A tryptophan on a strand, with acidic and basic side chains around it, marks the binding site on this target, a DUF4440 domain-containing protein from Pseudomonas.

Target sequence, possibly one domain of the protein: MSMQMKARIRELEARLHQREVQLDESILRALLAEGFVEFGASGQVWTKTDVITGLQNEAFVARTIHDFELRELAADIVLATYRCGSSSADGVVSFSLRSSIWRKHLDDWQMVFHQGTKIPSLL

Starting nanobody (VHH): QVQLQESGGGLVQPGGSLRLSCAASGSSFRSYRMGWYRQPPGKQREWVATINTGGSTNYADSVKGRFAISRDNAKNTVYLQMNDLKPEDTAVYYCNAATPFDDSWGQGTQVTVSS

Co-folded model of the target and the binder:
Amino acid sequence: MSMQMKARIRELEARLHQREVQLDESILRALLAEGFVEFGASGQVWTKTDVITGLQNEAFVARTIHDFELRELAADIVLATYRCGSSSADGVVSFSLRSSIWRKHLDDWQMVFHQGTKIPSLL
Amino acid sequence: QVQLQESGGGLVQPGGSLRLSCAASGSSFRSYRMGWYRQPPGKQREWVATINTGGSTNYADSVKGRFAISRDNAKNTVYLQMNDLKPEDTAVYYCNAATPFDDSWGQGTQVTVSS
Repeated sequence: MSMQMKARIRELEARLHQREVQLDESILRALLAEGFVEFGASGQVWTKTDVITGLQNEAFVARTIHDFELRELAADIVLATYRCGSSSADGVVSFSLRSSIWRKHLDDWQMVFHQGTKIPSLL
Repeated sequence: QVQLQESGGGLVQPGGSLRLSCAASGSSFRSYRMGWYRQPPGKQREWVATINTGGSTNYADSVKGRFAISRDNAKNTVYLQMNDLKPEDTAVYYCNAATPFDDSWGQGTQVTVSS
């Protein structure tokens, strides 16, 4: 796995957490595949439209990426995994495990699938 | 973070109607998928209805045609209109507010359908 590809996919993951990207529907539609589905950390299923609409109405939550790993599953298909920290305005921090499948379409990568799993308070 | 408070539960005869309300306080009500769930006596909590941020709705088969979920973003409130109530609708009804990352639950309101 090239270190350049790992850095590229990590950058794309981080872009989805930027407020300027979350408010730009055209960027979101370019980053998410047409059949995109998310299994949310809350246990619900979210489509591409659900995610775009929600992010445009959501109050911003700062998120951080930790322990990022990338695995090539097939040509032009990669699995990203990481631990995500989320900080609310009152300083409460929560953590989740995340996985994403990205597929290269032409010269651009799109997220096909995302899943979050809540981590209970540190044991 | 959103806080949720249900109201409108009570005792009703079969065939009757109730309207549940869920008032949300806190930020960003518009960004939540709102939902109603219920827990019948001795059973696990089960999904009843959801309404997405854009207003589209989905219902469990057991309530289609009898229940209607709606939201009022100006009042930060979601409603469940329950018509043609049956004894099997007896449950504690919970309001849920969700994003892909997290959710919040109300304390619940009791609905009892009995003659």

Nothing here was measured in the laboratory: structures and binding effects alike are computed predictions. Residues are numbered sequentially along each chain, not by an antibody scheme. Every swap is made in the binder, and each mutant is compared with the working design, the best so far.

## Mutant 1

Binder Ser31 rests against target Asn57 and Glu58. In CDR3, the backbones of Thr99 and Pro100 hydrogen-bond to target Ser42 and Ala41, Pro100 meets target Trp46, and Phe101 lies on target Arg63 and Arg98. What does p.Ser31Thr/p.Thr99Tyr/p.Pro100Phe/p.Phe101Gln do?

Result: The mutant is predicted to bind much more weakly, so the starting design stays. It cannot be placed reliably on the target, leaving no contacts to interpret. Three consecutive swaps may distort CDR3.

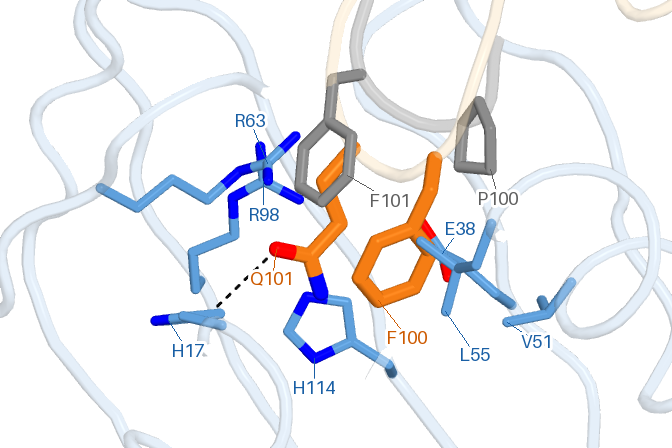
The p.Phe101Gln and p.Pro100Phe swaps near target Glu38, Arg63 and Arg98, with old side chains gray, new ones orange and target residues blue. Dashes in these pictures mark polar contacts in a single prediction; some don't hold up in repeat predictions, and the text doesn't count them.

## Mutant 2

Binder Arg33 hydrogen-bonds to target Gln44 and Val45, touches Trp46 and pairs with Asp50, which binder Asn52 only grazes. Binder Ser31 meets target Asn57 and Glu58, and binder Asp103 meets target Ser42. How does p.Ser31Ala/p.Arg33Met/p.Asn52Ser/p.Asp103Glu fare?

Result: Predicted to bind more tightly, it becomes the working design. Met33 lies against target Gln44 and Trp46, Ser52 hydrogen-bonds to target Asp50, and Ala31 additionally reaches target Gly54. Binder Thr53 gains contacts with target Trp46, Asp50 and Thr53, while Glu103 only skims target Ser42 and binder Asn96, Ala98 and Thr99 lose contacts. Closer seating of CDR2 may outweigh the losses, though no single swap can be credited.

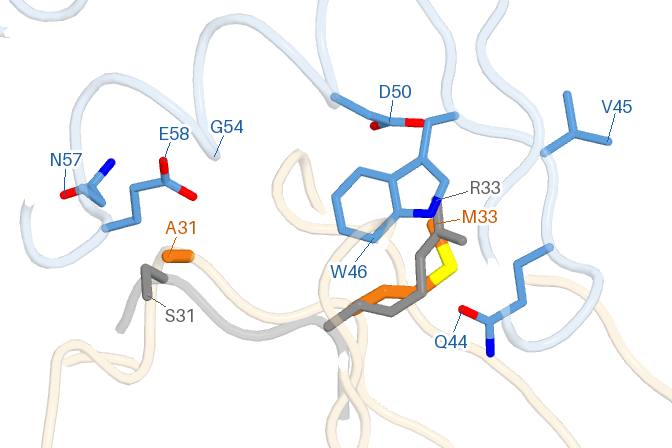
The p.Arg33Met and p.Ser31Ala swaps with target Gln44, Trp46, Asp50 and Asn57.

## Mutant 3

Binder Phe101 now touches target Arg98 and Gly116, and its backbone bonds to target Lys118, the salt-bridge partner of binder Asp102. What follows from p.Phe101Ile/p.Asp102Gln?

Result: This pair is predicted to bind far more weakly and is dropped. Ile101 makes only glancing contacts, and Gln102 no lasting ones. A branched aliphatic side chain probably suits the target's arginine less well than a flat ring, although the two losses cannot be separated.

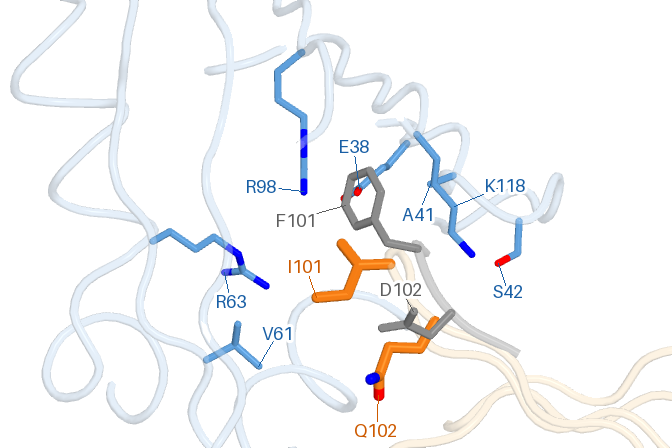
The p.Phe101Ile and p.Asp102Gln swaps with target Arg63, Arg98 and Lys118.

## Mutant 4

Binder Arg30 touches target Asn57, and Met33 covers target Gln44 and Trp46. Binder Thr50 has no stable partner, and binder Gly54 skims target Asp50. What happens with p.Arg30Thr/p.Met33His/p.Thr50Phe/p.Gly54Asn?

Result: The nanobody is predicted to bind much more weakly, and the swaps are discarded. No dependable binding arrangement emerges, so crowding by the larger CDR2 residues is only a guess.

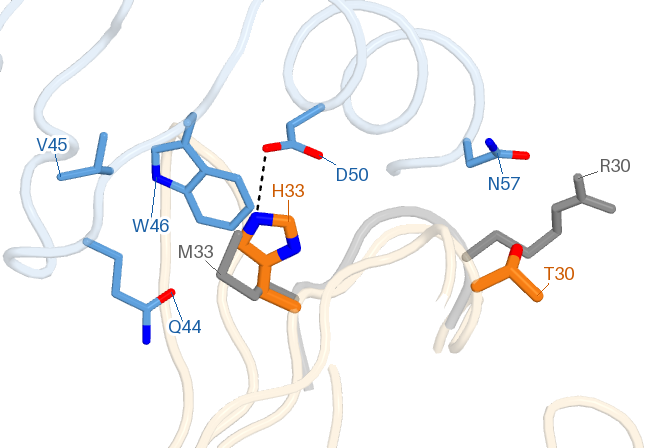
The p.Met33His and p.Arg30Thr swaps with target Gln44, Trp46 and Asn57.

## Mutant 5

Binder Arg30 leans on target Asn57, while Phe101 contacts target Arg98, Gly116 and Lys118. How does p.Arg30Lys/p.Phe101Val compare?

Result: It is predicted to bind more weakly, and the working design stands. Lys30 still touches target Asn57, but Val101 scarcely reaches target Ala41, Arg98 and Lys118. Losing the ring is the likelier cause.

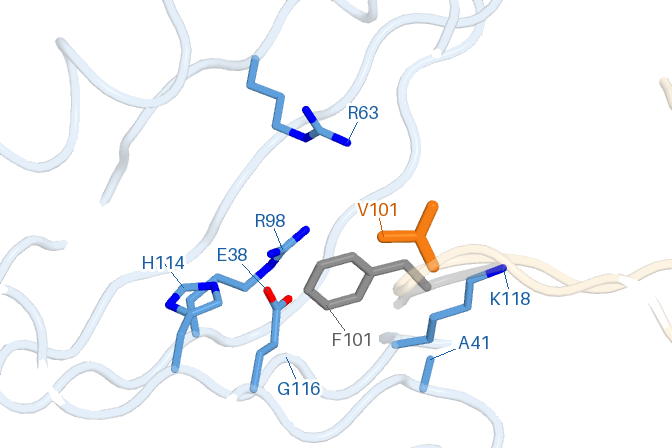
The p.Phe101Val swap with target Arg98, Gly116 and Lys118.

## Mutant 6

Binder Gly54, in CDR2, makes only a faint contact with target Asp50. What does adding a methyl group through p.Gly54Ala do?

Result: The mutant is predicted to bind more tightly and becomes the working design. Ala54 settles against Thr49 on a target helix. The gain belongs to this swap alone, and may reflect the added contact or a less flexible loop.

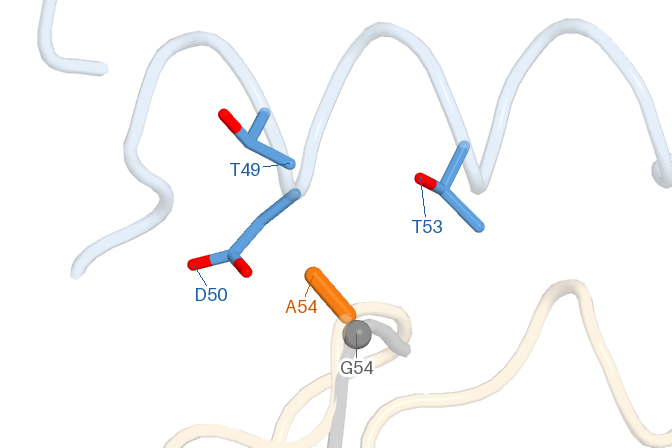
The p.Gly54Ala swap with target Thr49, Asp50 and Thr53.

## Mutant 7

Binder Arg30 touches target Asn57. In CDR3, Thr99 grazes target Trp46, Phe101 contacts target Arg98 and Lys118, and Glu103 now hydrogen-bonds to target Ser42. What comes of p.Arg30Gly/p.Thr99Ser/p.Phe101Leu/p.Glu103Lys?

Result: This combination is predicted to bind more weakly and is not kept. The nanobody docks differently: Lys103 pairs with target Asp24, the Leu101 backbone bonds to target Arg15, Ser99 brushes target Ile27 and Ala30, and Gly30 has no steady partner. The move suggests a poorer match to the original site.

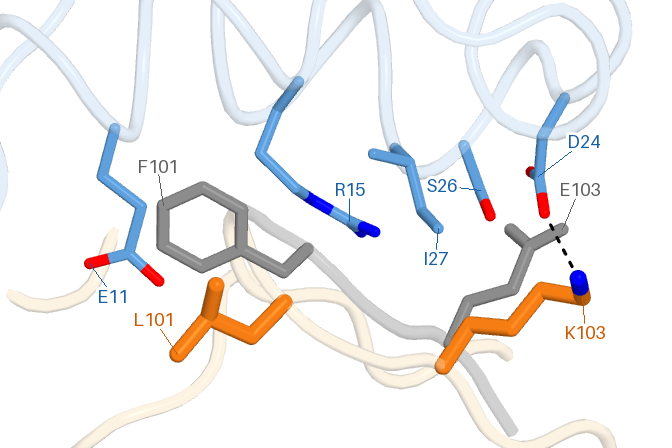
The p.Phe101Leu and p.Glu103Lys swaps with target Arg15, Asp24 and Ile27, the old binder overlaid on the new pose.

## Mutant 8

Binder Ser52 hydrogen-bonds to target Asp50, and binder Asn96 brushes target Gln44. Pro100 sits against target Glu38 and Trp46, and Phe101 against target Arg98. What is the effect of p.Ser52Thr/p.Asn96Leu/p.Pro100Val/p.Phe101Tyr?

Result: The working design stays, since this mutant is predicted to bind far more weakly. Thr52, Leu96 and Val100 preserve the old contacts, Tyr101 touches target Glu58, Arg63 and Arg98, and hydrogen bonds to target Lys118 and Ser42 disappear. These changes hardly explain so large a drop; losing proline's rigidity might contribute.

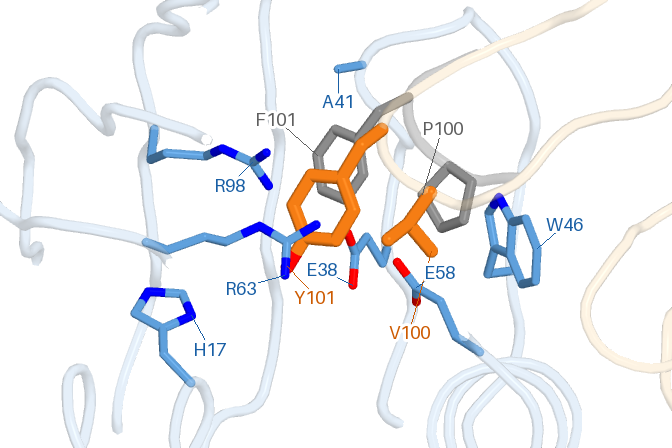
The p.Phe101Tyr and p.Pro100Val swaps with target Glu38, Trp46, Arg63 and Arg98.

## Mutant 9

Binder Ser52 hydrogen-bonds to target Asp50, while Phe101 rests on target Arg98 and bonds through its backbone to target Lys118. What does p.Ser52Arg/p.Phe101Asp bring?

Result: The mutant is predicted to bind more tightly, and both swaps enter the working design. Arg52 forms a salt bridge with target Asp50 and a hydrogen bond to the target's Val45 backbone. Asp101 bridges target Arg63 and Arg98, despite lying near the similarly charged target Glu38. Binder Met33 also reaches target Asp50. Complementary charges probably explain the gain, though each swap's share is unknown.

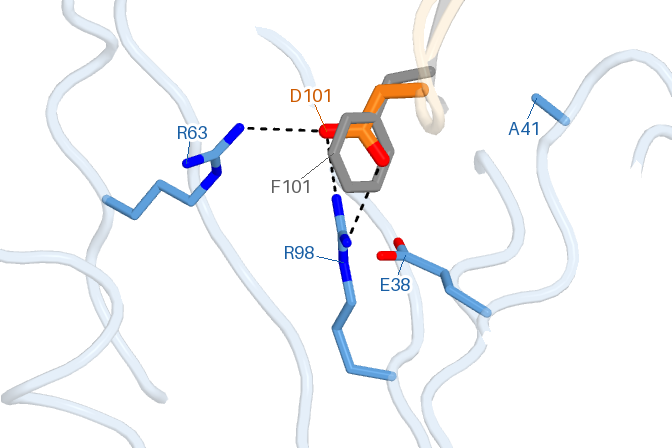
The p.Phe101Asp swap with target Glu38, Arg63 and Arg98.

## Mutant 10

Binder Arg52 pairs with target Asp50, and Asp101 with target Arg63 and Arg98, close to target Glu38. How does p.Arg52Gly/p.Asp101Arg turn out?

Result: It is predicted to bind more weakly and is set aside. Gly52 hardly reaches target Asp50. Arg101 pairs with target Glu38 and hydrogen-bonds to target His114, but sits beside the target's positive Arg98. The new interactions apparently fail to repay the lost salt bridges.

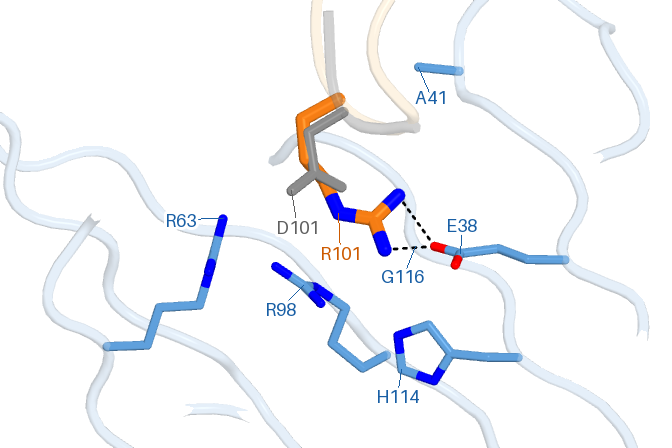
The p.Asp101Arg swap with target Glu38, Arg98 and His114.

## Mutant 11

Binder Arg30 touches target Asn57. Binder Pro100 fits against target Glu38 and Trp46 and shares a backbone hydrogen bond with target Ala41. What about p.Arg30Ser/p.Pro100Ser?

Result: With two serines the nanobody is predicted to bind more weakly, so neither is retained. Ser30 hydrogen-bonds to target Asn57, and Ser100 adds backbone bonding to target Ser42 while keeping target Ala41 and Trp46 and losing Glu38. Proline's shape and stiffness may be worth more than extra hydrogen bonds, though Arg30 could matter too.

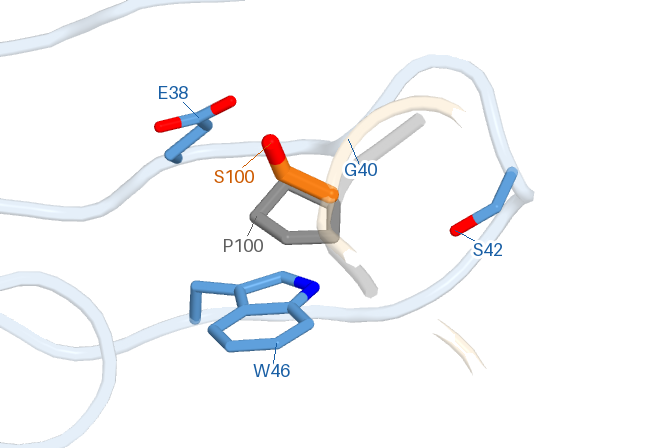
The p.Pro100Ser swap with target Glu38, Ser42 and Trp46.

## Mutant 12

Binder Asp102, in CDR3, forms a salt bridge with target Lys118. What happens when p.Asp102Tyr replaces the acid with an aromatic ring?

Result: The mutant is predicted to bind about as tightly, and Asp102 stays. Tyr102 merely brushes target Ala41 and Lys118. The bridge seems to add little, as is common for ion pairs exposed to water.

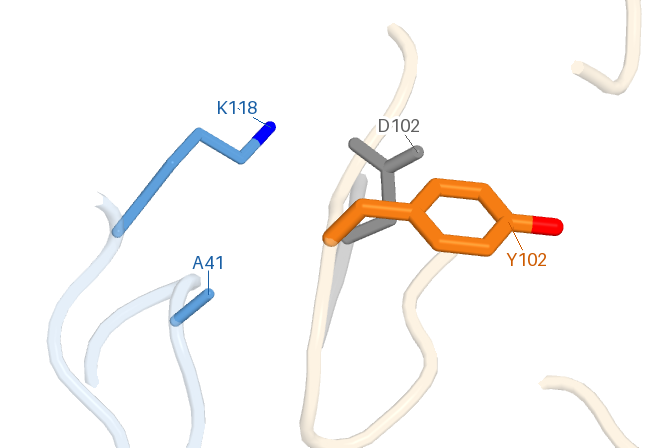
The p.Asp102Tyr swap with target Ala41 and Lys118.

## Mutant 13

Binder Ala54 now only skims target Thr49 and Thr53, and binder Glu103 rests on target Ser42. Where does p.Ala54Ser/p.Glu103Asn lead?

Result: Predicted to bind more weakly, the mutant is left behind. Ser54 makes faint contacts, while Asn103 and the backbones of binder Thr99 and Pro100 hydrogen-bond to target Ser42. However, binder Thr53 leaves target Trp46, and Pro100 leaves target Glu38. The lost packing may outweigh the polar gains.

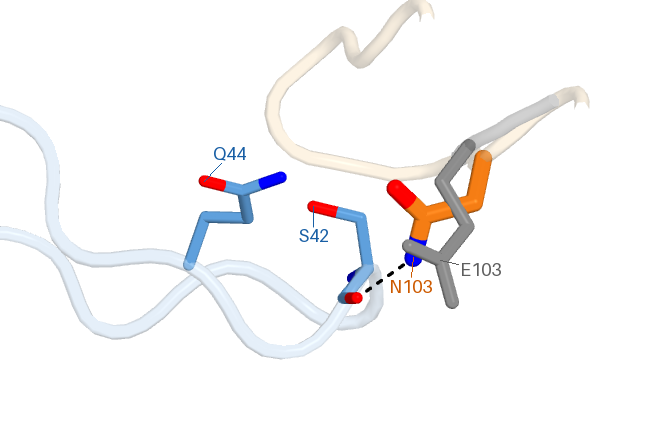
The p.Glu103Asn swap with target Ser42 and Gln44.

## Mutant 14

The ring of binder Pro100 lies against target Glu38 and Trp46, its backbone bonded to target Ala41. How does the larger ring of p.Pro100Tyr do here?

Result: With this one swap the nanobody is predicted to bind much more weakly, so proline remains. Tyr100 keeps target Ala41 and Trp46 and reaches target Ser42, Val51 and Leu55, but loses Glu38. The contacts alone do not explain the drop. Proline plausibly holds CDR3 in a favorable shape, and accommodating tyrosine may cause strain.

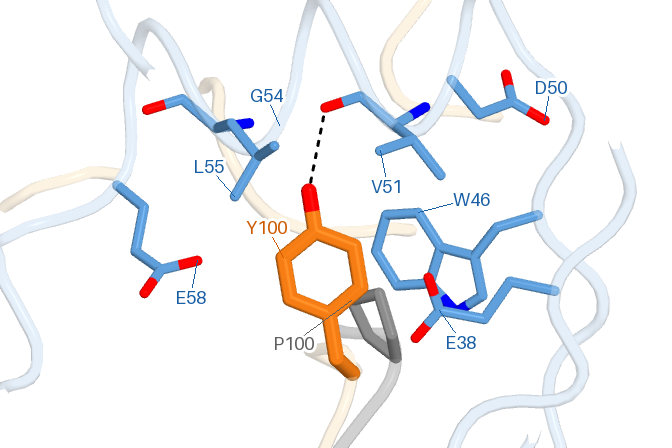
The p.Pro100Tyr swap with target Glu38, Trp46, Val51 and Leu55.

## Mutant 15

Binder Arg52 engages target Asp50 and the target's Val45 backbone, while binder Ala98 lightly touches target Ser42 and Trp46. What does p.Arg52Gln/p.Ala98Gly change?

Result: The pair is predicted to bind more weakly and is not carried forward. Gln52 still touches target Asp50 but makes neither the salt bridge nor the backbone bond, and Gly98 grazes target Trp46. Binder Met33 also loses target Asp50. The missing charge is a likely cause, though glycine may also loosen CDR3.

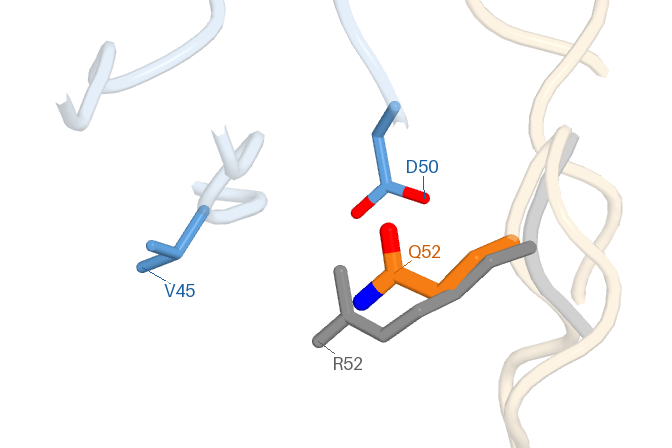
The p.Arg52Gln swap with target Val45 and Asp50.

## Mutant 16

Binder Ser28, in CDR1, is just within reach of target Asn57 and Ala59. What is the effect of p.Ser28Asp?

Result: Predicted binding is essentially unchanged, and Ser28 is retained. Asp28 lies against target Glu58 and Ala59 and hydrogen-bonds to the latter's backbone. Placing one acid near another may cancel the benefit.

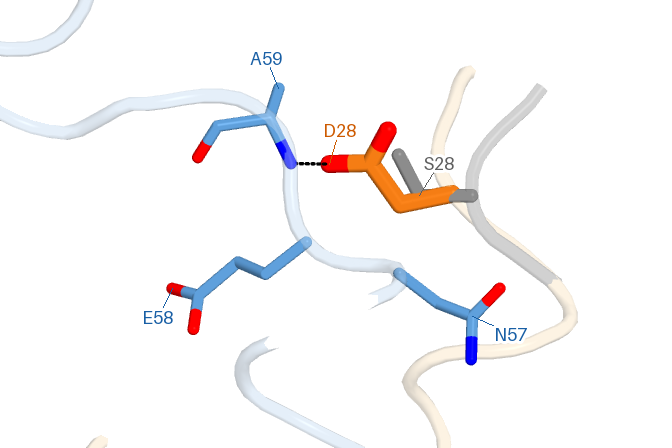
The p.Ser28Asp swap with target Asn57, Glu58 and Ala59.

## Mutant 17

Binder Ala31 nestles against target Gly54, Asn57 and Glu58, and binder Asp101 bridges target Arg63 and Arg98. How does p.Ala31Gln/p.Asp101Gly fare?

Result: It is predicted to bind far more weakly, leaving the working design intact. Gln31 touches the same residues as alanine, whereas Gly101 only brushes target Ala41 and Lys118. Losing the salt bridges probably dominates, although glutamine's bulk may add a cost.

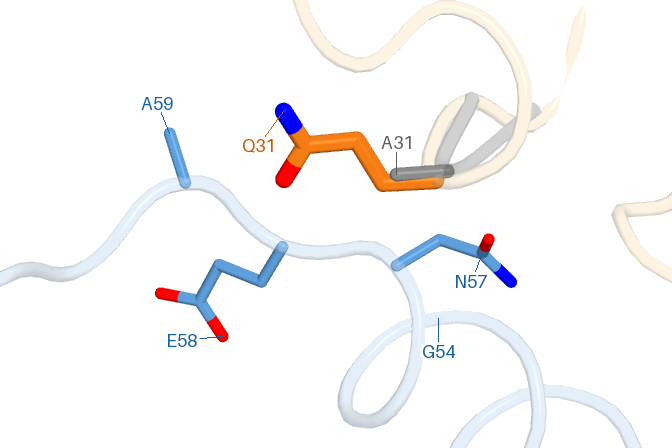
The p.Ala31Gln swap with target Gly54, Asn57 and Glu58.

## The overall design

The best design is mutant 9, which includes the swaps of mutants 2 and 6. Carrying p.Ser31Ala/p.Arg33Met/p.Asn52Arg/p.Gly54Ala/p.Phe101Asp/p.Asp103Glu, it is predicted to bind much more tightly than the start, with a confidently modelled interface.

Final sequence: QVQLQESGGGLVQPGGSLRLSCAASGSSFRAYMMGWYRQPPGKQREWVATIRTAGSTNYADSVKGRFAISRDNAKNTVYLQMNDLKPEDTAVYYCNAATPDDESWGQGTQVTVSS

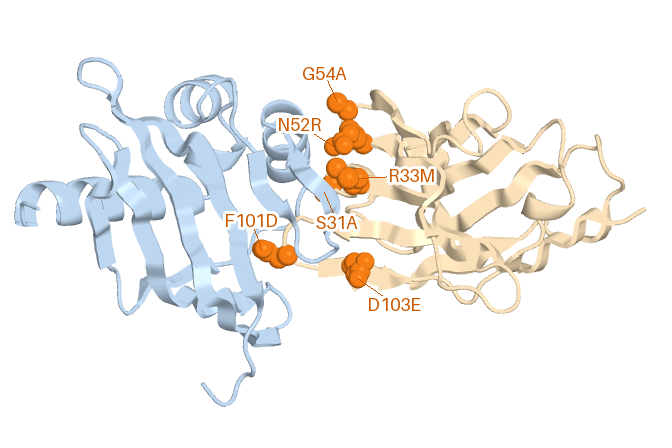
The whole final complex, target pale blue and binder pale orange, with side chains that differ from the start as orange spheres.

## What this target wants

The predictions favor matched charges at two places: arginine at binder position 52 for target Asp50, and aspartate at 101 for target Arg63 and Arg98. Every mutant that removes either is predicted to bind more weakly, although each carries more than one swap.

Around target Trp46, they favor close packing by binder Met33, Thr53 and Pro100. Proline has the clearest support, since no mutant replacing it holds up and tyrosine alone is very costly. Alanine is preferred to glycine at binder position 54, and also fits at 31, though its contribution there is not isolated. Binder positions 28 and 102 each tolerate the one swap tried alone.

The predictions argue against bulky rings at binder position 100, against aliphatic, positive or absent side chains at 101, and against trading packing near target Trp46 and Glu38 for extra hydrogen bonds to target Ser42.